A binder for this DUF302 domain-containing protein, from a Bacteroidia bacterium, faced a problem of mixed chemistry. The site was largely helical, with leucine, phenylalanine and alanine exposed among glutamates and an arginine. Covering nonpolar surface is generally favorable, but stripping water from charged groups is costly unless they find new partners.

Target sequence: MFIENNSRFDFDTTVEKIRELVANGGWSLLHVHDIKGIIGNKGYDVLPVTVMEVCKAPLSAKILGSDDDRAISVMMPCRISVYQKGNGDVVIGRMDAASMATGMEGAGAEVMLEAFRQMEEILAPVLV

Starting nanobody: EVQLVESGGGLVQAGGSLRLSCVASGITVDDAFLAWYRQPPGNERDWVATIVKDLIFYADSVKGRFTVSRDNAKNTLYLQMNSLEPEDTATYYCWDVRKGIWGQGTLVTVSS

Predicted starting complex, target first:
């Protein structure tokens, strides 16, 4: 369902480096959600967790250009989760695109897998 | 535990060919999400190719020259490298995306 790897860096540094790598890879960072802060404002306390929404418009356009593939929009934009565990480990999480593509066929699934391949390339320098 | 072991590197003249192997244990290459990366001397690792499901993606610099295949019976991923150029000189690594596991690498040297 998900791919998770430990980061080489602390929580704040991990988020900052991913922002830089996303931009350097030609992807747009659409939103950064400080989930700890968001739910903290509602009275709930959790360890740090931030979710970044990222997109590469040419890939999105290829997927969304055919009615056969537009259901893939349920998984768009791509999301990268950074969270800290109780033991101090910082984890980078994202969807396992290969598992999510099970039962999908055609050009849209191929483009989705290319998008996640690029995300893995972007993330590789941050991973242990 | 997942382990990846690369082999098949060596010295080859420009225009030559080599086939690299990545023998996997702890995963099945048929259902794996695997990539080949390379690290030229003094540089960062560069993406070479990815196999996921039955799809294979290649970096533009190797497209048409390199071919990824797998042998499920031997649980092995291959990288067939043809028309090698000095710029292909690097240590080549197999990477399991899901587990975050790198192999030890195998050195390819392409001489002019």

Residues were numbered sequentially along each chain, without an antibody scheme. All structures and outcomes here came from computational prediction, and none was measured in a laboratory. Each variant was made by swaps in the nanobody and compared with the incumbent, the best design up to that point, beginning with the starting sequence.

The first variant, Leu55Phe in CDR2 with Lys99Pro in CDR3, was predicted to weaken binding. Leu55 had rested against the target's Glu110 and Leu113, while Lys99 only grazed its Asn5. The variant could not be placed reliably on the target. A bulkier ring or a constrained backbone might each have been responsible.

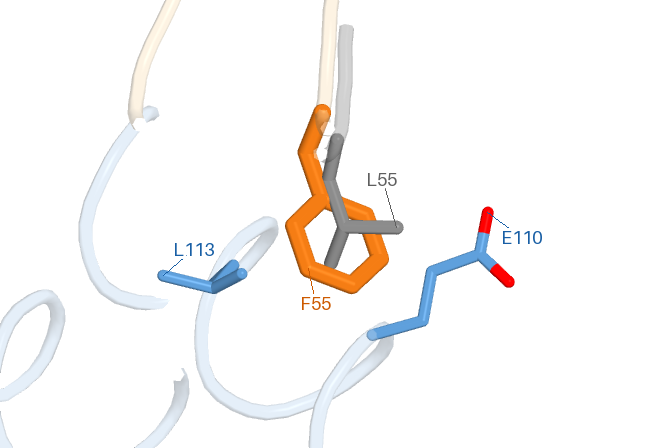
Leu55Phe beside the target's Glu110 and Leu113, with the old side chain in gray, the new one in orange and target residues in blue. In every panel, a dashed line is a polar contact in that particular model; the text follows the consensus of the predictions, so the two can differ.

Val97Pro with Lys99Arg, both in CDR3, also reduced predicted binding. Val97 had lain against the target's Glu120, and no dependable arrangement emerged after the swaps. Arginine preserved the charge at position 99, so proline's restriction of the backbone was the likelier cause, though it was not tested alone.

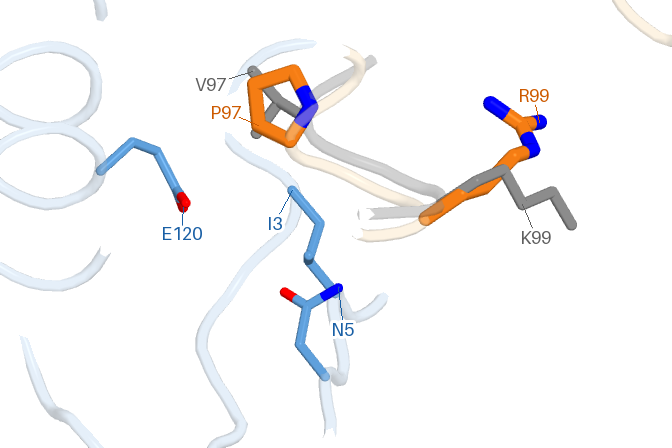
Val97Pro and Lys99Arg, laid onto the earlier pose, near the target's Ile3, Asn5 and Glu120.

Phe33Tyr in CDR1 was predicted to weaken binding. The phenylalanine had made a nonpolar contact with the target's Ile3, whereas the variant's position was uncertain. The added hydroxyl may have lacked room or a hydrogen-bonding partner.

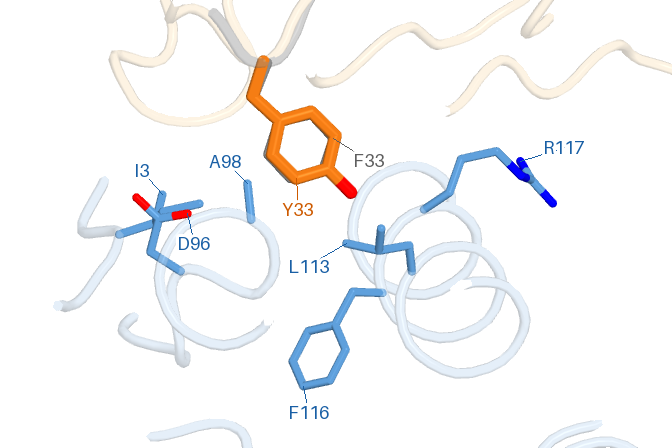
Phe33Tyr, laid onto the earlier pose, among target residues including Ile3, Leu113 and Phe116.

With Thr50Val in CDR2, predicted binding was reduced. Thr50 had sat against the target's Arg117, and its replacement left the complex poorly defined. Valine has almost the same shape as threonine, which suggested that the hydroxyl mattered.

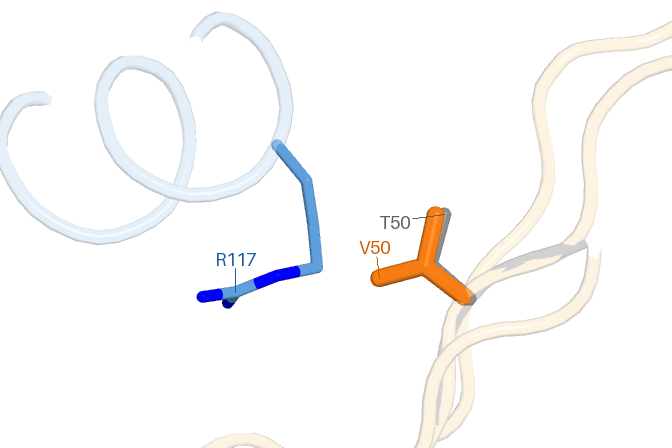
Thr50Val, laid onto the earlier pose, beside the target's Arg117.

Trp95Phe, at the base of CDR3, was predicted to weaken binding. The tryptophan had covered the target's Leu127, but phenylalanine gave no trustworthy model of the complex. The smaller ring perhaps offered too little surface to the target or to the neighboring loop.

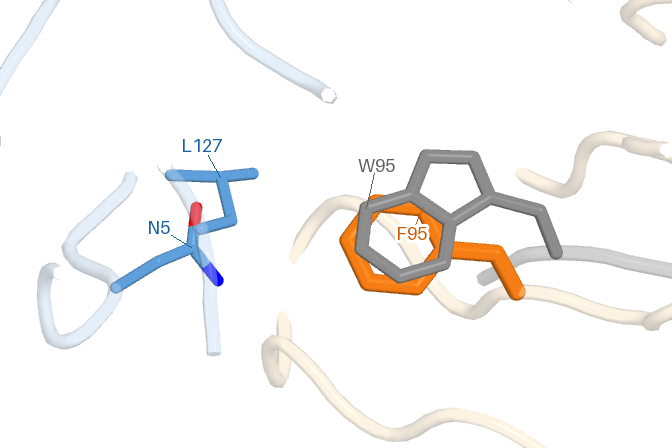
Trp95Phe with the target's Asn5 and Leu127.

Predicted binding was reduced by Lys53Gly in CDR2. Lys53 had touched the target's Ala98, and without it the nanobody found no convincing position. Glycine removed both the hydrocarbon stem and the charge, and may also have loosened the turn.

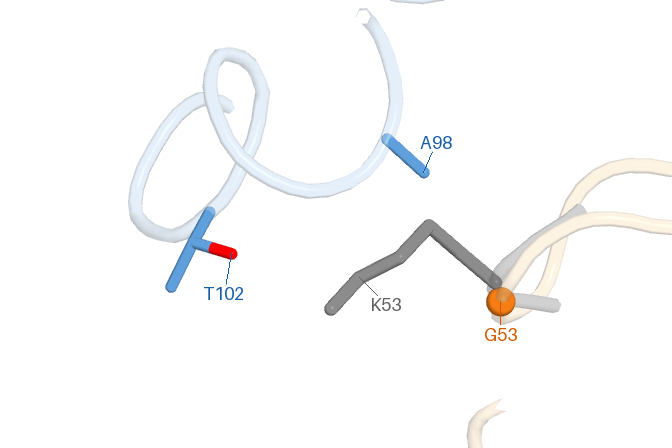
Lys53Gly, laid onto the earlier pose, near the target's Ala98 and Thr102.

Trp95Met with Val97Ile was predicted to weaken binding. The original CDR3 residues had met the target's Leu127 and Glu120, respectively, while the new contacts could not be assigned reliably. Losing the broad indole ring was a plausible cause, as with phenylalanine, but the larger isoleucine could have contributed.

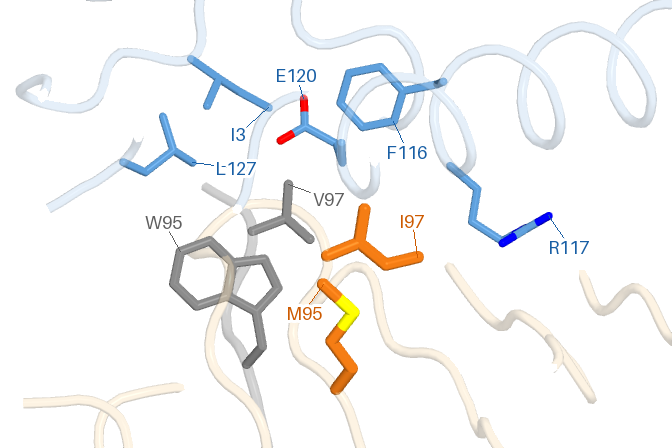
Trp95Met and Val97Ile among target residues including Phe116, Glu120 and Leu127.

Thr50Leu reduced predicted binding, and no well-defined complex resulted. Both a similarly sized and a larger hydrocarbon had now fared worse than threonine beside the target's Arg117. What they shared was the loss of a polar group, so size alone seemed an insufficient explanation.

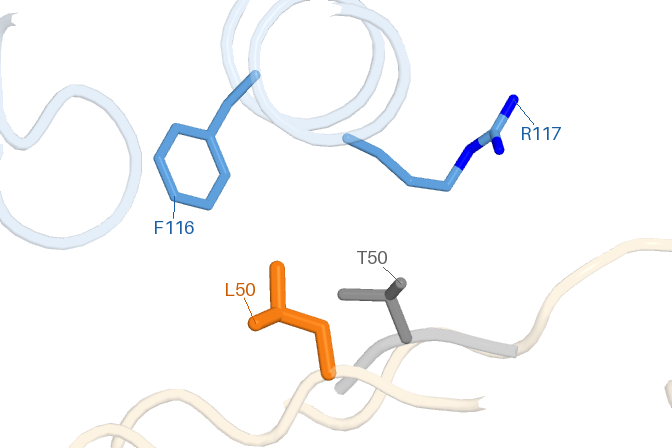
Thr50Leu beside the target's Phe116 and Arg117.

Val52Glu in CDR2 was predicted to weaken binding. Valine had contacted the target's Ala98 and Leu113, and the glutamate variant could not be docked with any certainty. Neither target side chain could compensate a buried carboxylate, which probably made a charge unsuitable here.

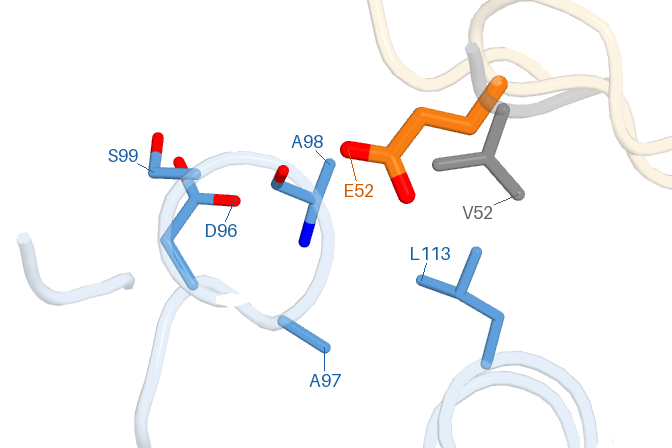
Val52Glu, laid onto the earlier pose, near target residues including Asp96, Ala98 and Leu113.

For Leu55His with Phe57Tyr, predicted binding was reduced. Both original CDR2 residues had pressed on the target's Leu113, with Phe57 also reaching its Glu114 and Arg117. The variant's placement was doubtful. Each swap brought polar atoms toward the target's leucine, a possible cost that could not be assigned to either one.

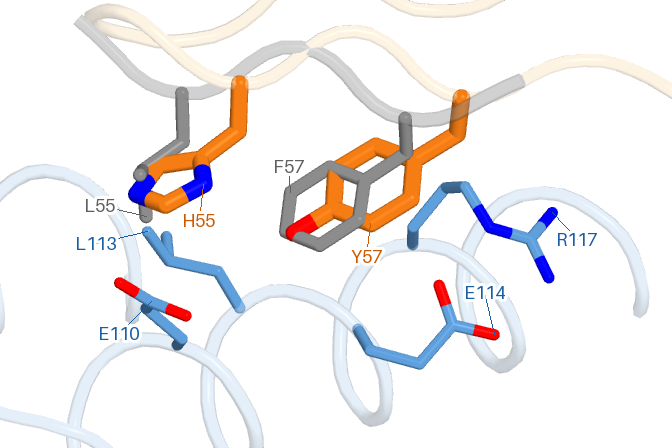
Leu55His and Phe57Tyr with the target's Glu110, Leu113, Glu114 and Arg117.

Arg98Gly in CDR3 was predicted to weaken binding. The arginine had leaned on the target's Ile3 and formed a salt bridge with its Asp96. Glycine could supply neither contact and would make the loop more flexible, and no clear binding mode remained.

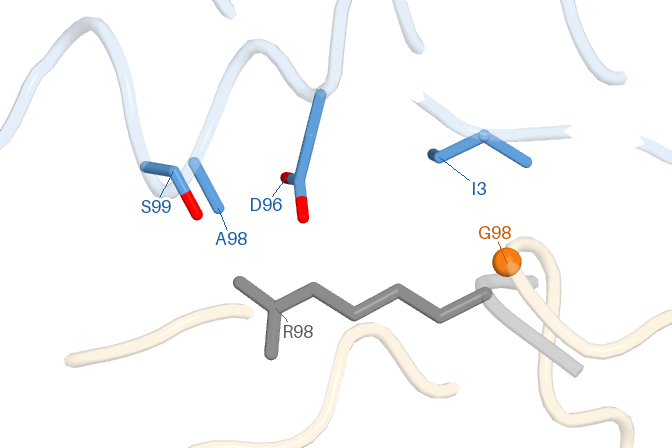
Arg98Gly, laid onto the earlier pose, near the target's Ile3, Asp96, Ala98 and Ser99.

Arg98Gln likewise reduced predicted binding and left the orientation unresolved. Glutamine retained a polar side chain but was shorter and uncharged. In the starting arrangement, the arginine's charge toward the target's Asp96, its reach toward Ile3, or both appeared useful.

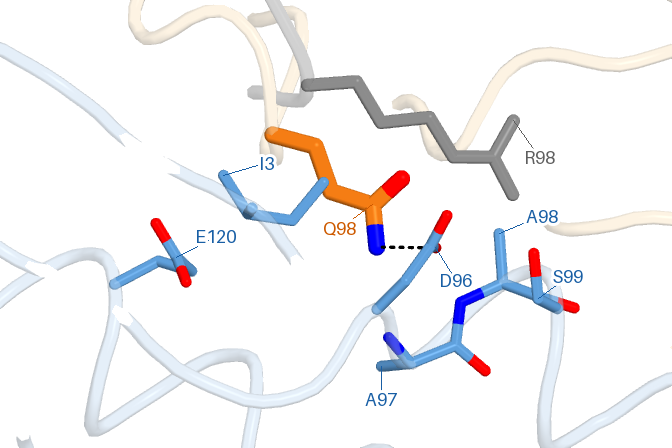
Arg98Gln among target residues including Ile3, Asp96 and Ser99.

Val52Tyr was predicted to strengthen binding, and this variant became the incumbent. Tyrosine met the same target residues as valine, Ala98 and Leu113, but the nanobody shifted. Its Phe33 now reached the target's Ala98, Leu113 and Phe116, while its Trp47, Thr50 and Lys53 lost contact with the target's Glu121, Arg117 and Ala98, respectively. The large, uncharged ring seemed to favor a seating that covered more of the nonpolar patch.

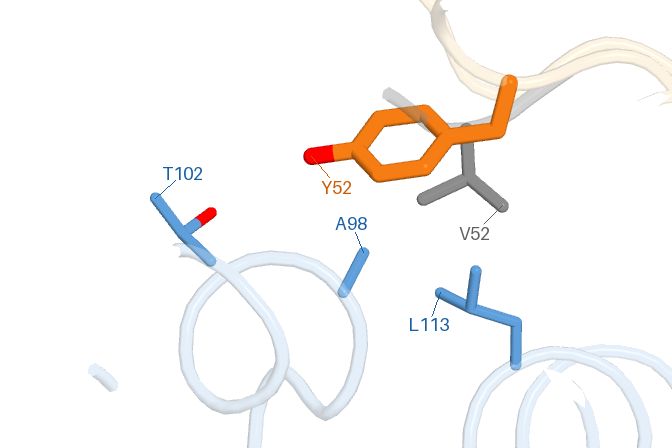
Val52Tyr with the target's Ala98, Thr102 and Leu113.

On that background, Phe33Met with Phe57Thr greatly improved predicted binding, and both swaps were carried forward with Tyr52. Met33 kept the target's Leu113 and Phe116 and exchanged Ala98 for Arg117. Thr57 stayed on the target's Glu110 but gave up Leu113. Elsewhere, the nanobody's Tyr52 and Lys53 reached the target's Thr102, and its framework Trp47 reached Glu114, although its Arg98 no longer packed against the target's Asp96. Replacing rigid rings with a flexible chain and a small polar one may have let the surfaces settle together, but the benefit could be credited only to the pair.

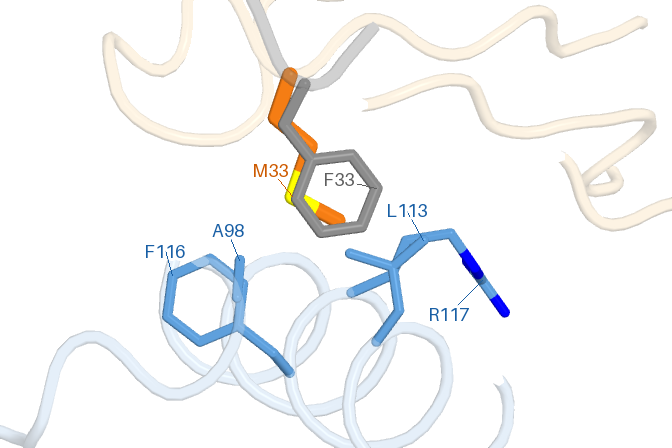
Phe33Met among the target's Ala98, Leu113, Phe116 and Arg117.

Thr50Val, repeated in the new incumbent, was predicted to weaken binding sharply. Threonine now lay against the target's Leu113, and valine kept that contact while adding Arg117. The nanobody's Met33 gained the target's Ala98, but its Leu55 came away from Leu113. Added contacts thus did not ensure a better design. As before, the hydroxyl seemed important, perhaps within the nanobody itself, since no hydrogen bond from it to the target was seen.

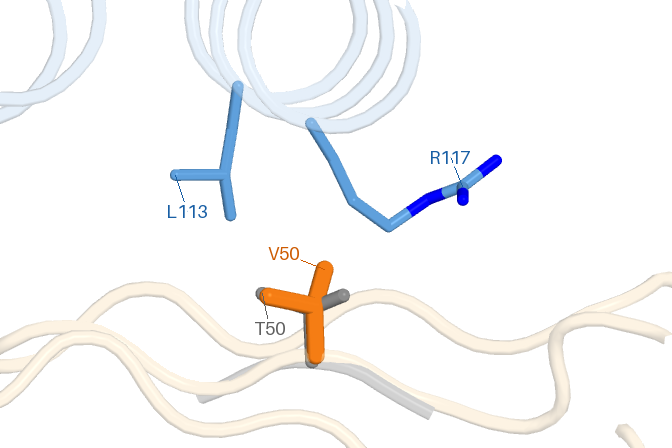
Thr50Val beside the target's Leu113 and Arg117.

Asp30Ser in CDR1 left predicted binding essentially unchanged and was not retained. Neither side chain touched the target consistently, which fitted the indifference to losing this charge. The nanobody's Val97 lost contact with the target's Phe116 at no evident cost.

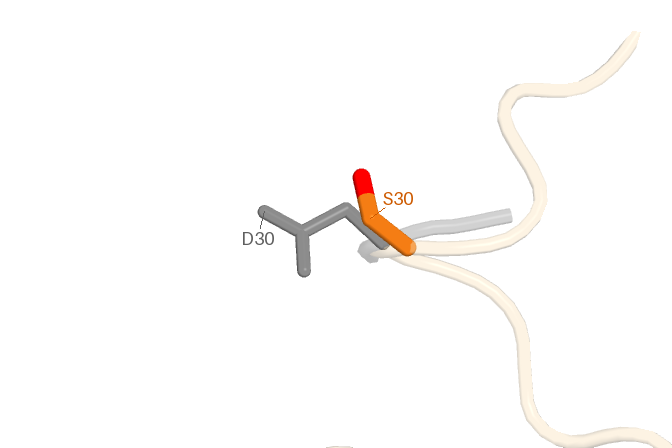
Asp30Ser, with no target residue close enough to be drawn.

Ile56Val with Val97Ile was predicted to weaken binding. Either side chain at position 56 in CDR2 only brushed the target's Glu110. Ile97 kept the target's Arg117 and Glu120 but lost Phe116. The extra carbon may have fitted poorly, yet the same contact had just been lost harmlessly, so the contacts did not settle the cause or which swap was responsible.

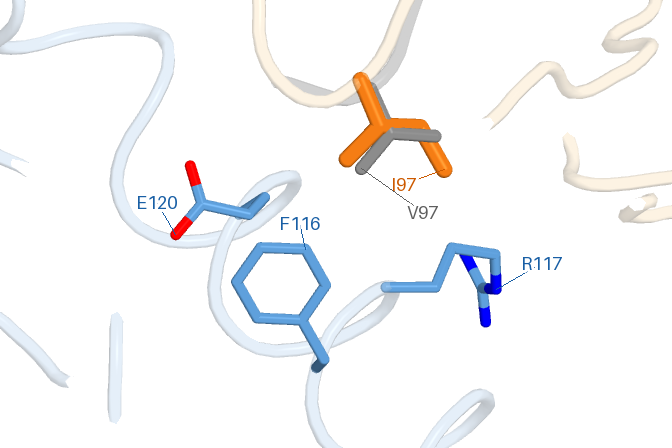
Val97Ile with the target's Phe116, Arg117 and Glu120.

With Arg98Leu, predicted binding was about the same, and the incumbent stood. Leucine kept contact with the target's Phe116 but gave up its Ile3, the salt bridge to Asp96 and a hydrogen bond to Ser99. The nanobody's Val97 also parted from the target's Phe116 and Arg117. Nonpolar packing at position 98 may have offset polar bonds that were costly to desolvate. The earlier failures of glycine and glutamine, on a different background, therefore did not establish a general need for charge.

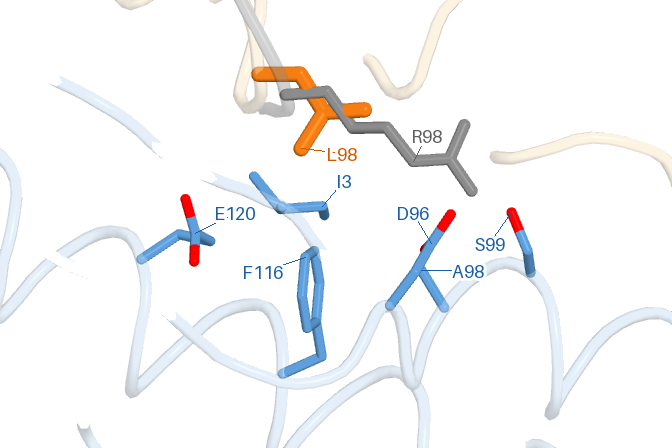
Arg98Leu among target residues including Ile3, Asp96, Ser99 and Phe116.

Tyr52Trp with Thr57Gly greatly reduced predicted binding. In the incumbent, Tyr52 had lain against the target's Ala98, Thr102 and Leu113 and hydrogen-bonded to its Ser99, while Thr57 met its Glu110. No credible complex survived the swaps. Tryptophan was bulkier and lacked the hydroxyl, and glycine removed a side chain that may have steadied CDR2, so either could have done the damage.

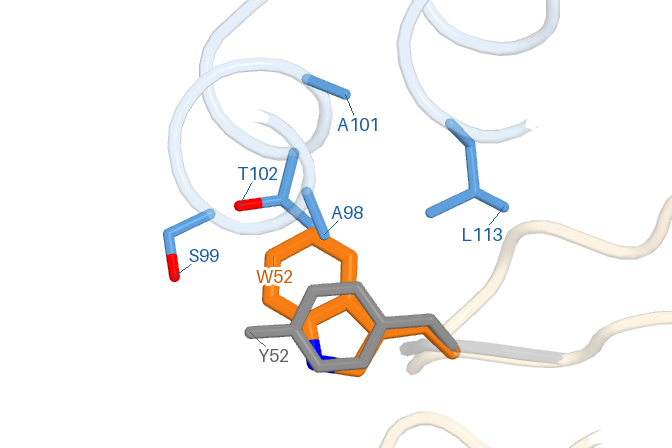
Tyr52Trp, laid onto the earlier pose, near target residues including Ala98, Ser99, Thr102 and Leu113.

The best design overall therefore carried Phe33Met, Val52Tyr and Phe57Thr. Its predicted binding was far better than that of the starting nanobody, although the interface was modelled with only moderate confidence.

Final nanobody: EVQLVESGGGLVQAGGSLRLSCVASGITVDDAMLAWYRQPPGNERDWVATIYKDLITYADSVKGRFTVSRDNAKNTLYLQMNSLEPEDTATYYCWDVRKGIWGQGTLVTVSS

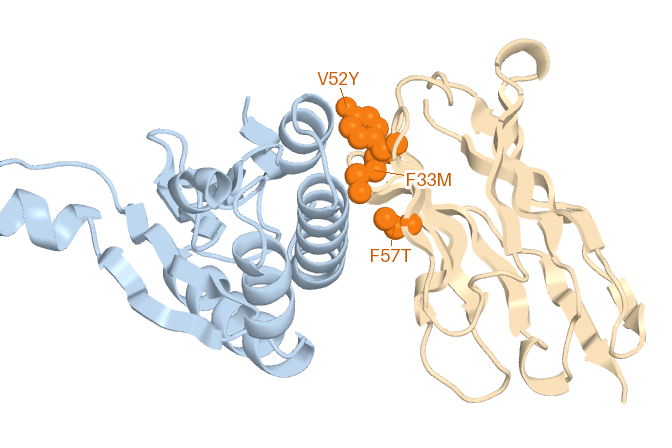
The whole final complex, with the target in pale blue, the nanobody in pale orange and the side chains that differ from the start as orange spheres.

The predictions favored covering the target's Leu113, Phe116 and nearby alanines with uncharged side chains of well-matched shape. On the nanobody, that meant tyrosine at 52, offering both a ring and a hydrogen bond to the target's Ser99, and flexible methionine at 33 together with small, polar threonine at 57. The nanobody's Thr50 and Leu55 completed the cover of the target's Leu113, and its Lys53 met Thr102. Along the charged stretch, the nanobody's broad Trp95 and compact Val97 lay against the target's Glu120, while its framework Trp47 and Tyr37 engaged the target's Arg117, the latter through a hydrogen bond. At nanobody position 98, the final interface accepted either arginine or leucine against the target's Phe116.

The predictions most consistently disfavored replacing the nanobody's Thr50 with a hydrocarbon. In the starting arrangement they also disfavored glutamate at its position 52, tyrosine at 33, a smaller ring at 95, glycine at 53, and glycine or glutamine at 98. Proline in CDR3, isoleucine at 97 and tryptophan at 52 appeared only in unsuccessful pairs and warranted more tentative caution.